Engineer: The target is a DUF2442 domain-containing protein from Comamonadaceae.

Target sequence: MTAGQSTITAVTALADGVLQLTFADGETVRVDVKPIIGRHPTLRELADPAVFSRAAVGEWGGTVTWGADALELAADNLRARAAQ

Starting minibinder: PSVKELAEAFRRVFSGPPSKEDYEALIKAARENGLEKLANALENILNTLPLEEVKEAFIEAFLKHRKEIREAFKKRGAYELYLKVLSAYPFNQ

The predicted pose of the binder on its target:
Amino acid sequence: MTAGQSTITAVTALADGVLQLTFADGETVRVDVKPIIGRHPTLRELADPAVFSRAAVGEWGGTVTWGADALELAADNLRARAAQ
Amino acid sequence: PSVKELAEAFRRVFSGPPSKEDYEALIKAARENGLEKLANALENILNTLPLEEVKEAFIEAFLKHRKEIREAFKKRGAYELYLKVLSAYPFNQ
């Protein structure tokens, strides 16, 4: 059985490219997304703290979004990275 | 030609070491789903880069065209499939 989509209920942008995420089951994690930002030119805007600080929960809690969905990262990926 | 085939084609490219046929299937699926600009960009990448560089370029093309891809899935009521494609993106490599 697929465990289903991780669902984010809250996001806070912290310093140094770190997101703090709360999931529907109450778990709270911190994930460093700098490696992803640094790998992909399309994501480069997220290196700007003014842009990064606007992180918001996307539709159905399935993503973290920036710029009215201009950029997004999947909740499942963020949760998987946090577990490492 | 369905958005489900498109999602599977993306996931095959993102999740494993893709074959040339996996890349070609994604190009075909993109074109069949009306994503002509994406398909043309992917075809150019496959025809011009060494095979070992193609996957990363396909990922960048996905990110660059992401809004159009997302809208293609949403029009078909398939936003959950889009989320699975996005989550297959090799975030942890």

Analyst: Every structure and outcome here is a prediction, with no affinity measurement behind it.

Engineer: What happens on changing the binder's lysine 64 to glutamine and arginine 66 to lysine?

Analyst: Predicted binding is about the same, so the baseline stays. Both sit in helix 4, where position 64 grazes target Thr42 either way. Lys66 loses contact with target Leu71 but keeps the salt bridge to Glu72 and the hydrogen bonds to the Asp69 and Ala70 backbone, as suits another long, positive side chain.

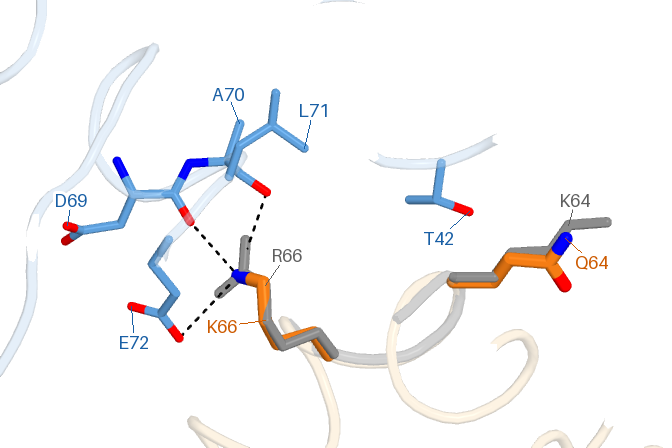
Arginine 66 to lysine and lysine 64 to glutamine, with old side chains gray, new ones orange, and target Thr42, Asp69, Ala70, Leu71 and Glu72 blue. Throughout, dashed lines are the polar contacts of just the one model drawn; the text goes by what most predictions agree on, which may be fewer bonds.

Engineer: What about glutamate 60 to glutamine with tyrosine 89 to lysine?

Analyst: That variant is inferior by the score and has no reliable placement on the target. In the baseline, binder Glu60 hydrogen-bonds to target Thr42, including its backbone, while Tyr89 in the binder's tail bonds to target His40. Losing either the carboxylate or the aromatic ring could be responsible.

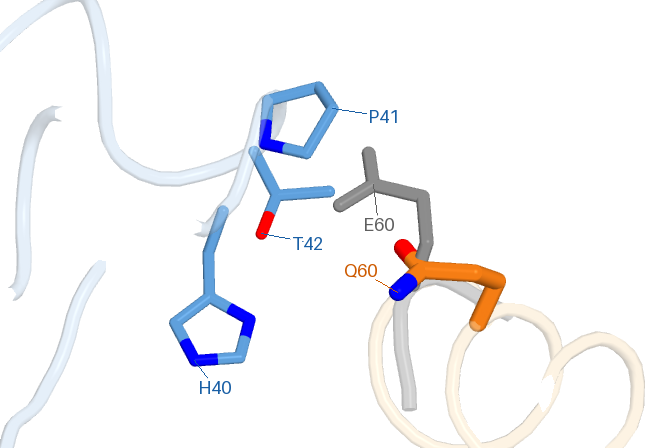
Glutamate 60 to glutamine, beside target His40, Pro41 and Thr42.

Engineer: And leucine 63 to isoleucine with lysine 74 to phenylalanine?

Analyst: Predicted binding is weaker. Leu63, in binder helix 4, rests against target His40, Thr42 and Leu43, whereas isoleucine, branching nearer the backbone, reaches only Thr42. Phenylalanine gives up lysine's salt bridge to target Glu59, and binder Tyr89 loses its hydrogen bond to target His40. Both shape and charge may contribute.

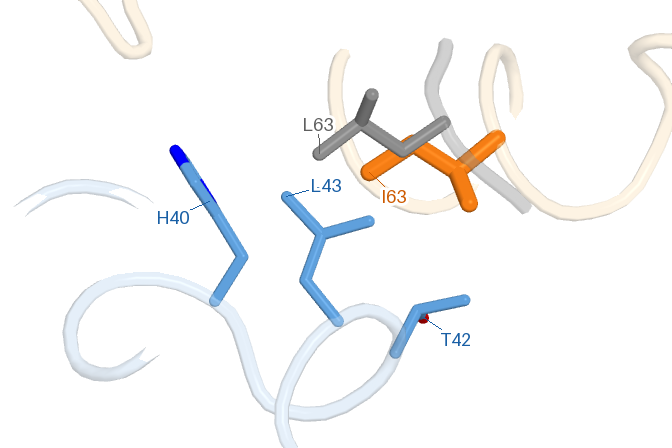
Leucine 63 to isoleucine, with target His40, Thr42 and Leu43.

Engineer: How does leucine 63 to glycine fare with serine 87 to asparagine?

Analyst: It is disfavored by the calculation, and the bound arrangement is uncertain. Glycine removes the side chain that met target His40, Thr42 and Leu43, a plausible cost. Ser87, in binder helix 5, has a backbone hydrogen bond with target Asn77, but whether asparagine preserves it is unknown.

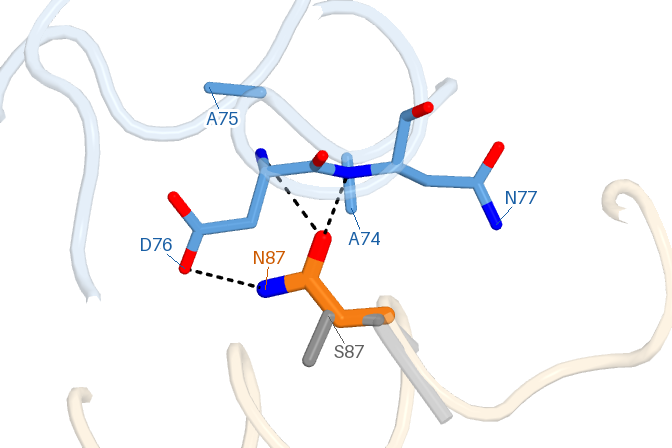
Serine 87 to asparagine, near target Ala74, Ala75, Asp76 and Asn77.

Engineer: What about arginine 66 to methionine and arginine 70 to tyrosine?

Analyst: The pair is predicted to be harmless but no improvement, so the baseline stands. Both salt bridges from these positions to target Glu72 disappear. Methionine still lies against target Leu71 and Glu72, and tyrosine finds a hydrogen bond to target Glu59. Those salt bridges appear replaceable in this setting.

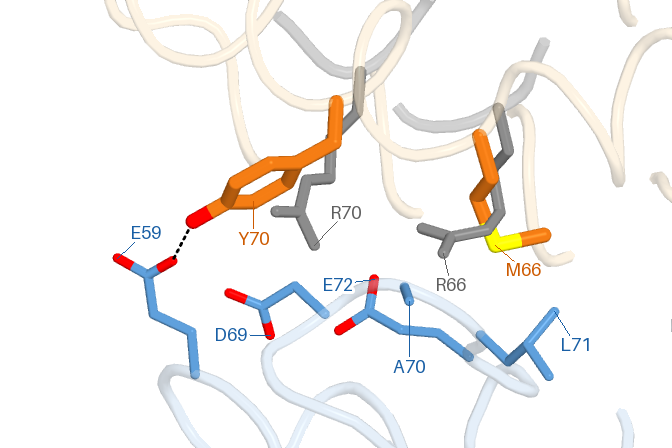
Arginine 66 to methionine and arginine 70 to tyrosine, with target Glu59 and Asp69 through Glu72.

Engineer: And arginine 66 to valine alone?

Analyst: This is expected to enhance affinity and becomes the baseline. Valine only brushes target Asp69, Ala70 and Glu72, giving up arginine's polar bonds. However, binder Arg70 now hydrogen-bonds to the target's Asp69 backbone, and binder Glu60 reaches target Pro41. A compact side chain may let its neighbours settle more favorably.

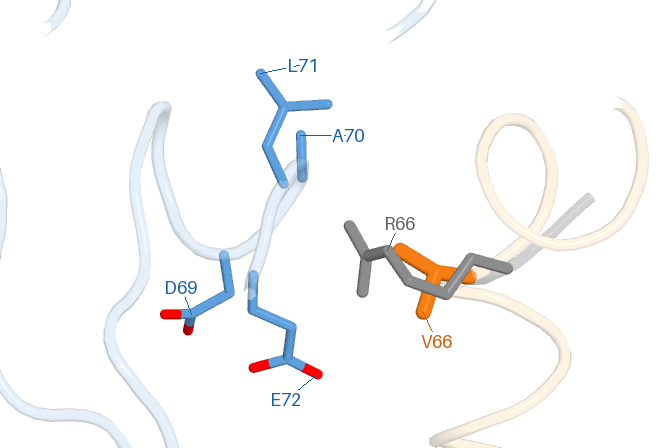
Arginine 66 to valine, beside target Asp69, Ala70, Leu71 and Glu72.

Engineer: What follows from glutamate 60 to aspartate with valine 85 to leucine?

Analyst: Predicted binding is stronger, and both changes carry forward. Aspartate keeps the contacts with target Pro41 and Thr42 and adds a backbone hydrogen bond with Thr42, which binder Lys64 now also leans on. The shorter acid may draw helix 4 closer. Position 85 has no consistent target contact either way, though an indirect contribution remains possible.

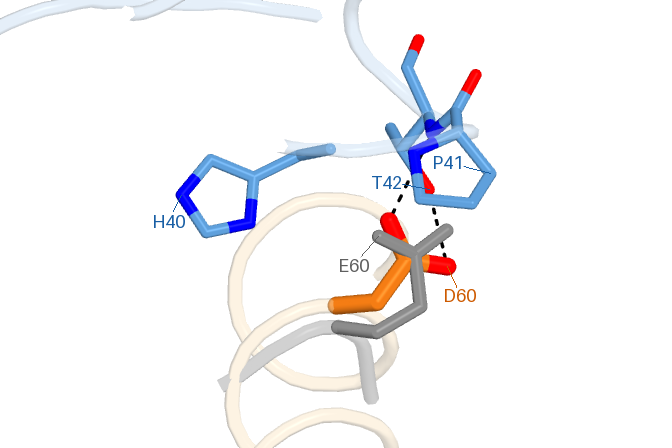
Glutamate 60 to aspartate, with target His40, Pro41 and Thr42.

Engineer: How about aspartate 60 to isoleucine and leucine 63 to lysine?

Analyst: The variant is far inferior by the score, with no dependable model of the complex. Isoleucine cannot supply aspartate's side-chain hydrogen bonds to target Thr42, and lysine brings a charge where leucine met target Leu43. Either could disrupt this patch.

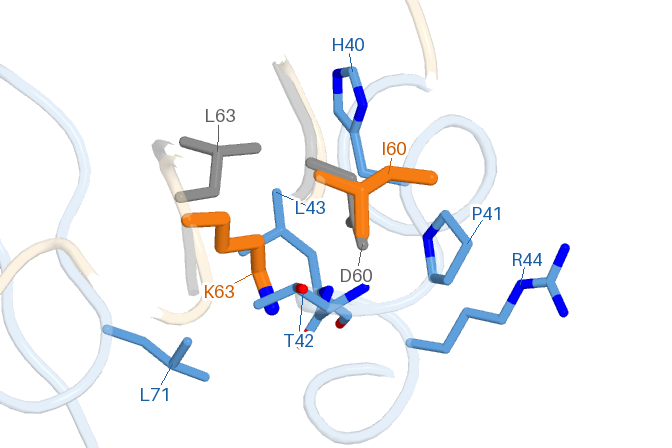
Leucine 63 to lysine and aspartate 60 to isoleucine, overlaid on the earlier design's pose, with target His40 through Arg44 and Leu71.

Engineer: And aspartate 60 to glutamate with leucine 86 to alanine?

Analyst: That is expected to reduce affinity sharply. Glutamate still hydrogen-bonds to target Thr42 but loses the extra backbone bond. In binder helix 5, alanine gives up leucine's packing against target Glu72 and Ala74, and the backbone bond to target Asn77 shifts from binder Ser87 to Ala86. Since glutamate served in earlier baselines, the missing leucine bulk is a reasonable suspect, although it is not isolated.

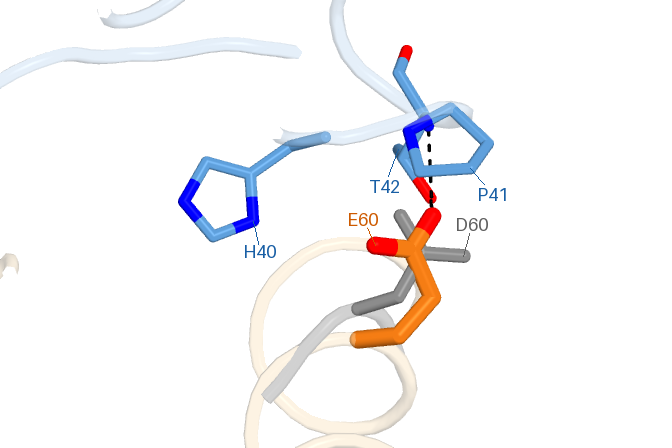
Aspartate 60 to glutamate, beside target His40, Pro41 and Thr42.

Engineer: What about valine 66 to methionine with asparagine 92 to glutamine?

Analyst: Predicted binding is much weaker. Methionine presses more fully against target Leu71 and Glu72, while the binder's tail residue 92 loses its light contacts around target Arg81. Binder Asp60 also loses its packing and a backbone bond with target Thr42. Extra bulk at 66 might displace helix 4, but the two effects cannot be separated.

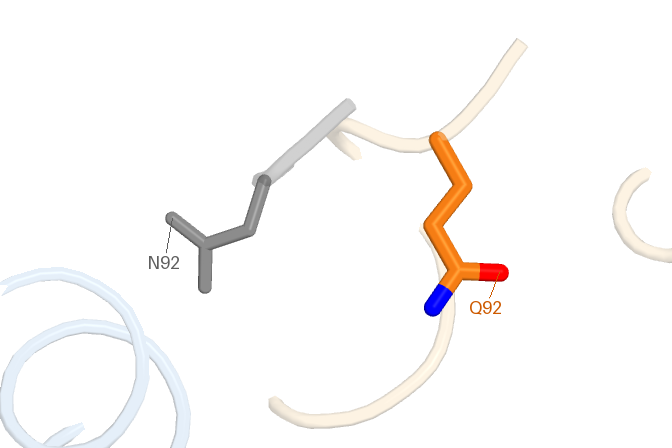
Asparagine 92 to glutamine, with the old binder overlaid on the new pose and no target residue close enough to draw.

Engineer: How do isoleucine 59 to aspartate and tyrosine 82 to asparagine fare?

Analyst: They are strongly disfavored by the calculation, which gives no trustworthy binding geometry. In the baseline, binder Ile59 skims target His40, and Tyr82 in helix 5 lies against target Glu72 and hydrogen-bonds to it. Asparagine probably lacks that reach, while aspartate puts charge in a formerly hydrophobic position.

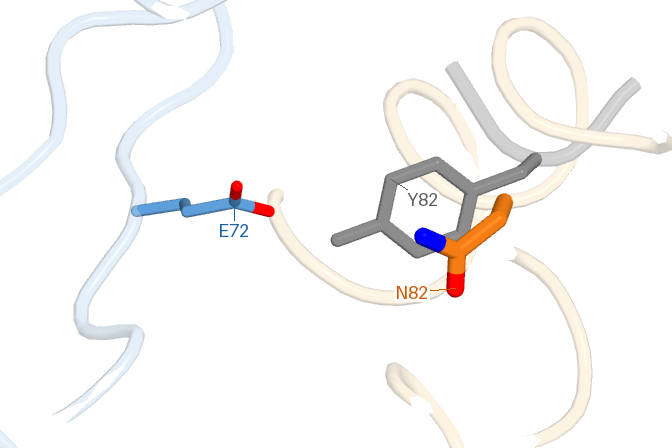
Tyrosine 82 to asparagine, with target Glu72.

Engineer: And arginine 70 to glutamine with leucine 83 to phenylalanine?

Analyst: The pair is predicted to be very harmful, and the binder's placement is unresolved. Glutamine cannot keep arginine's salt bridge to target Glu72, although an earlier variant tolerated that loss. Binder Leu83 sits against target Gly62, where a rigid ring might crowd the backbone.

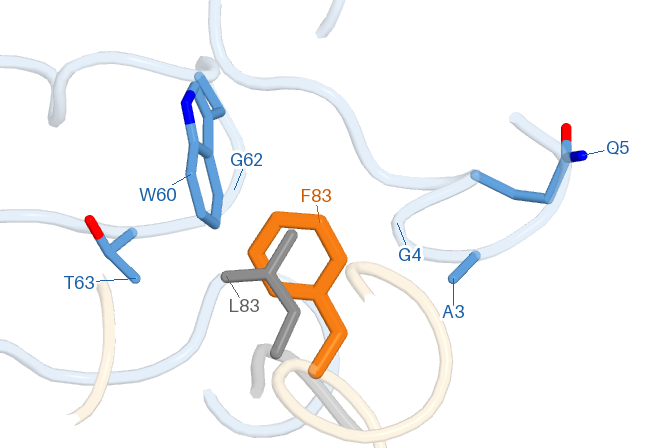
Leucine 83 to phenylalanine, near target Ala3, Gly4, Gln5, Trp60, Gly62 and Thr63.

Engineer: What about phenylalanine 10 to glutamine and alanine 72 to valine?

Analyst: This variant is superior by the score and becomes the baseline. Neither binder position, in helices 1 and 4 respectively, holds a target contact before or after. Elsewhere, binder Lys67 gains contact with target Asp69 and Ala70, and binder Glu80 with target Trp60, while other interactions vanish. The contacts do not clearly explain the gain.

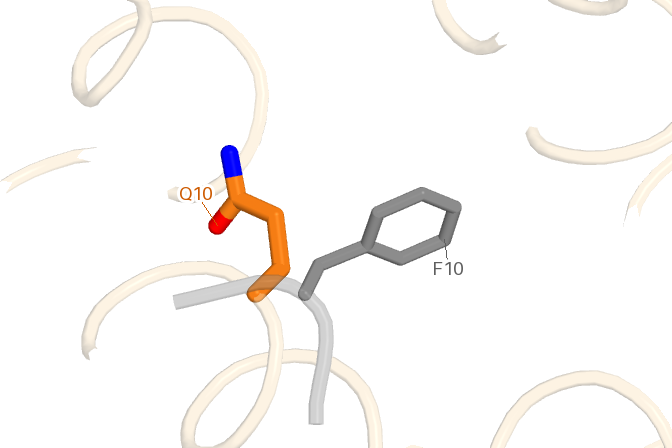
Phenylalanine 10 to glutamine, with no target residue near enough to show.

Engineer: What comes of tyrosine 79 to glutamate with lysine 84 to leucine?

Analyst: Predicted binding is far weaker. Tyr79, in binder helix 5, lies against target Glu59 and Trp60, and glutamate retains only the Trp60 contact. Trading an aromatic ring for an acid near another acid plausibly costs packing and adds repulsion. Binder position 84 stays off the interface but could matter indirectly.

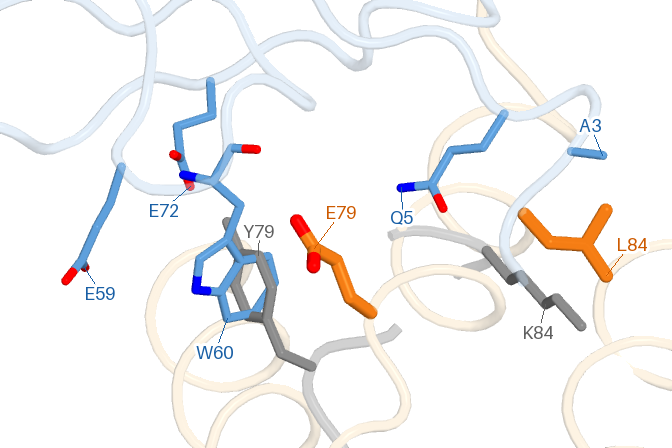
Tyrosine 79 to glutamate and lysine 84 to leucine, with target Ala3, Gln5, Glu59, Trp60 and Glu72.

Engineer: And arginine 70 to tyrosine with tyrosine 79 to alanine?

Analyst: The calculation strongly disfavors it and settles on no reliable complex. Tyrosine cannot form the salt bridge to target Glu72, and alanine lacks the ring that met target Glu59 and Trp60. Binder Tyr70 was tolerated earlier, which points toward position 79, though the surrounding sequence now differs.

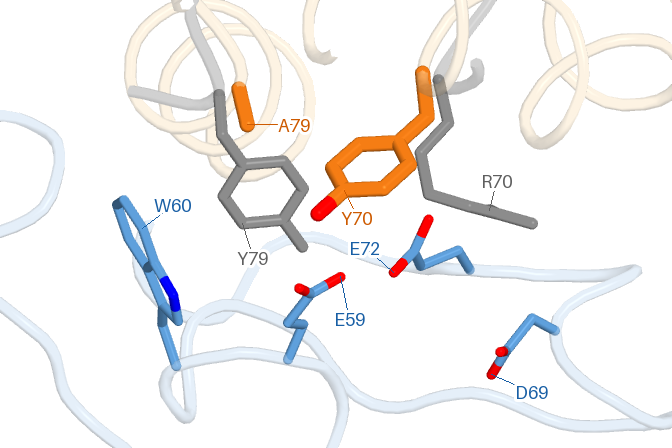
Tyrosine 79 to alanine and arginine 70 to tyrosine, overlaid on the earlier design's pose, with target Glu59, Trp60, Asp69 and Glu72.

Engineer: How about lysine 64 to leucine and glutamate 80 to arginine?

Analyst: Expected affinity is essentially unchanged, and neither change is kept. Leucine rests against target Thr42 as lysine does, so that contact seems not to need a charge. Arginine loses glutamate's contact with target Trp60 at no evident net cost.

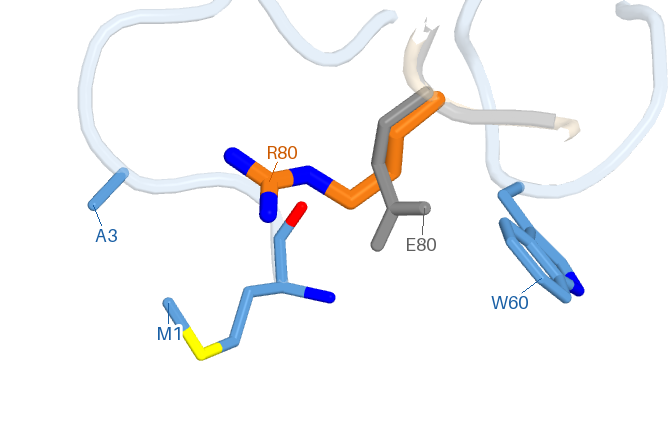
Glutamate 80 to arginine, near target Met1, Ala3 and Trp60.

Engineer: What about glutamate 56 to leucine with leucine 63 to arginine?

Analyst: These are expected to reduce affinity greatly, and no credible docking emerges. Leucine cannot make the salt bridge from binder helix 4 to target Arg39. Arginine puts a bulky charge at the patch formed by target His40, Thr42 and Leu43. Every replacement of binder Leu63 so far fares worse, though always alongside another change.

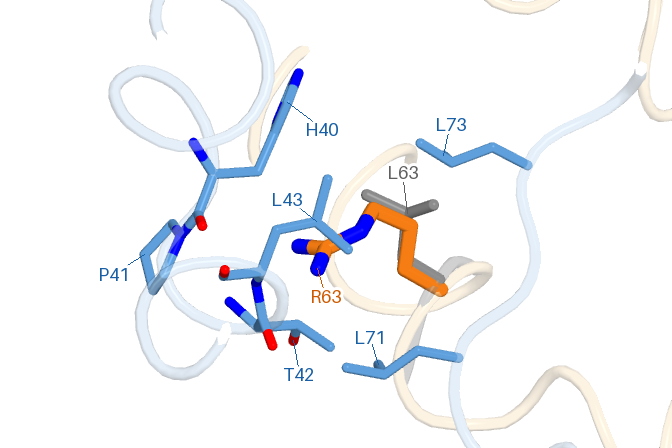
Leucine 63 to arginine, overlaid on the earlier design's pose, with target His40 through Leu43, Leu71 and Leu73.

Engineer: And leucine 83 to methionine with alanine 88 to leucine?

Analyst: The pair is predicted to be helpful and joins the baseline. In binder helix 5, methionine keeps the contact with target Gly62 and extends to Thr63, perhaps because a flexible chain fits where a ring may not. Leu88 lightly meets target Asn77, whereas alanine had no lasting contact. Binder Glu56 and Asp60 also gain contacts with target His40, though some packing elsewhere is lost. Neither change can take sole credit.

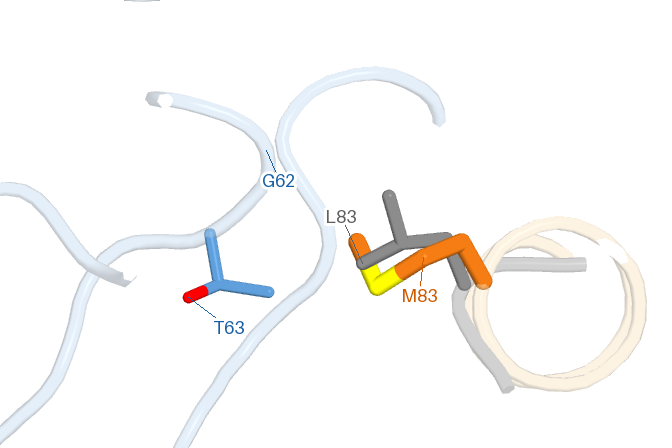
Leucine 83 to methionine, with target Gly62 and Thr63.

Engineer: Which design is best overall?

Analyst: This baseline, which is far superior to the start by the score. It carries phenylalanine 10 to glutamine, glutamate 60 to aspartate, arginine 66 to valine, alanine 72 to valine, leucine 83 to methionine, valine 85 to leucine and alanine 88 to leucine.

Final sequence: PSVKELAEAQRRVFSGPPSKEDYEALIKAARENGLEKLANALENILNTLPLEEVKEAFIDAFLKHVKEIREVFKKRGAYELYMKLLSLYPFNQ

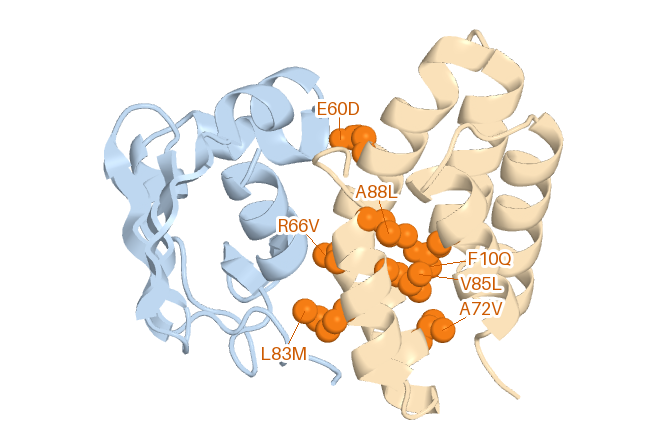
The whole final complex, with the target pale blue, the binder pale orange and side chains that differ from the start as orange spheres.

Engineer: What does this target want from a binder?

Analyst: On binder helix 4, the predictions favor a short acid at 60 to hydrogen-bond with target Thr42, leucine at 63 against target His40, Thr42 and Leu43, and compact valine at 66. Salt bridges flank these, from binder Glu56, Arg70 and Lys74 to target Arg39, Glu72 and Glu59 respectively.

On helix 5, they favor tyrosines at 79 and 82 against target Trp60 and Glu72, flexible methionine at 83 over target Gly62 and Thr63, and leucine at 86 beside target Ala74. In the tail, binder Phe91 is modelled among target Val31, Val33, Ile36 and Leu78, though no variant tests it.

Binder positions 64 and 80 look tolerant. The calculation disfavors variants that put charge or glycine at 63, remove the acid at 60, put a ring at 83, or shrink 79, 82 or 86. Only valine at 66 is tested alone, so the other preferences are inferences from paired changes.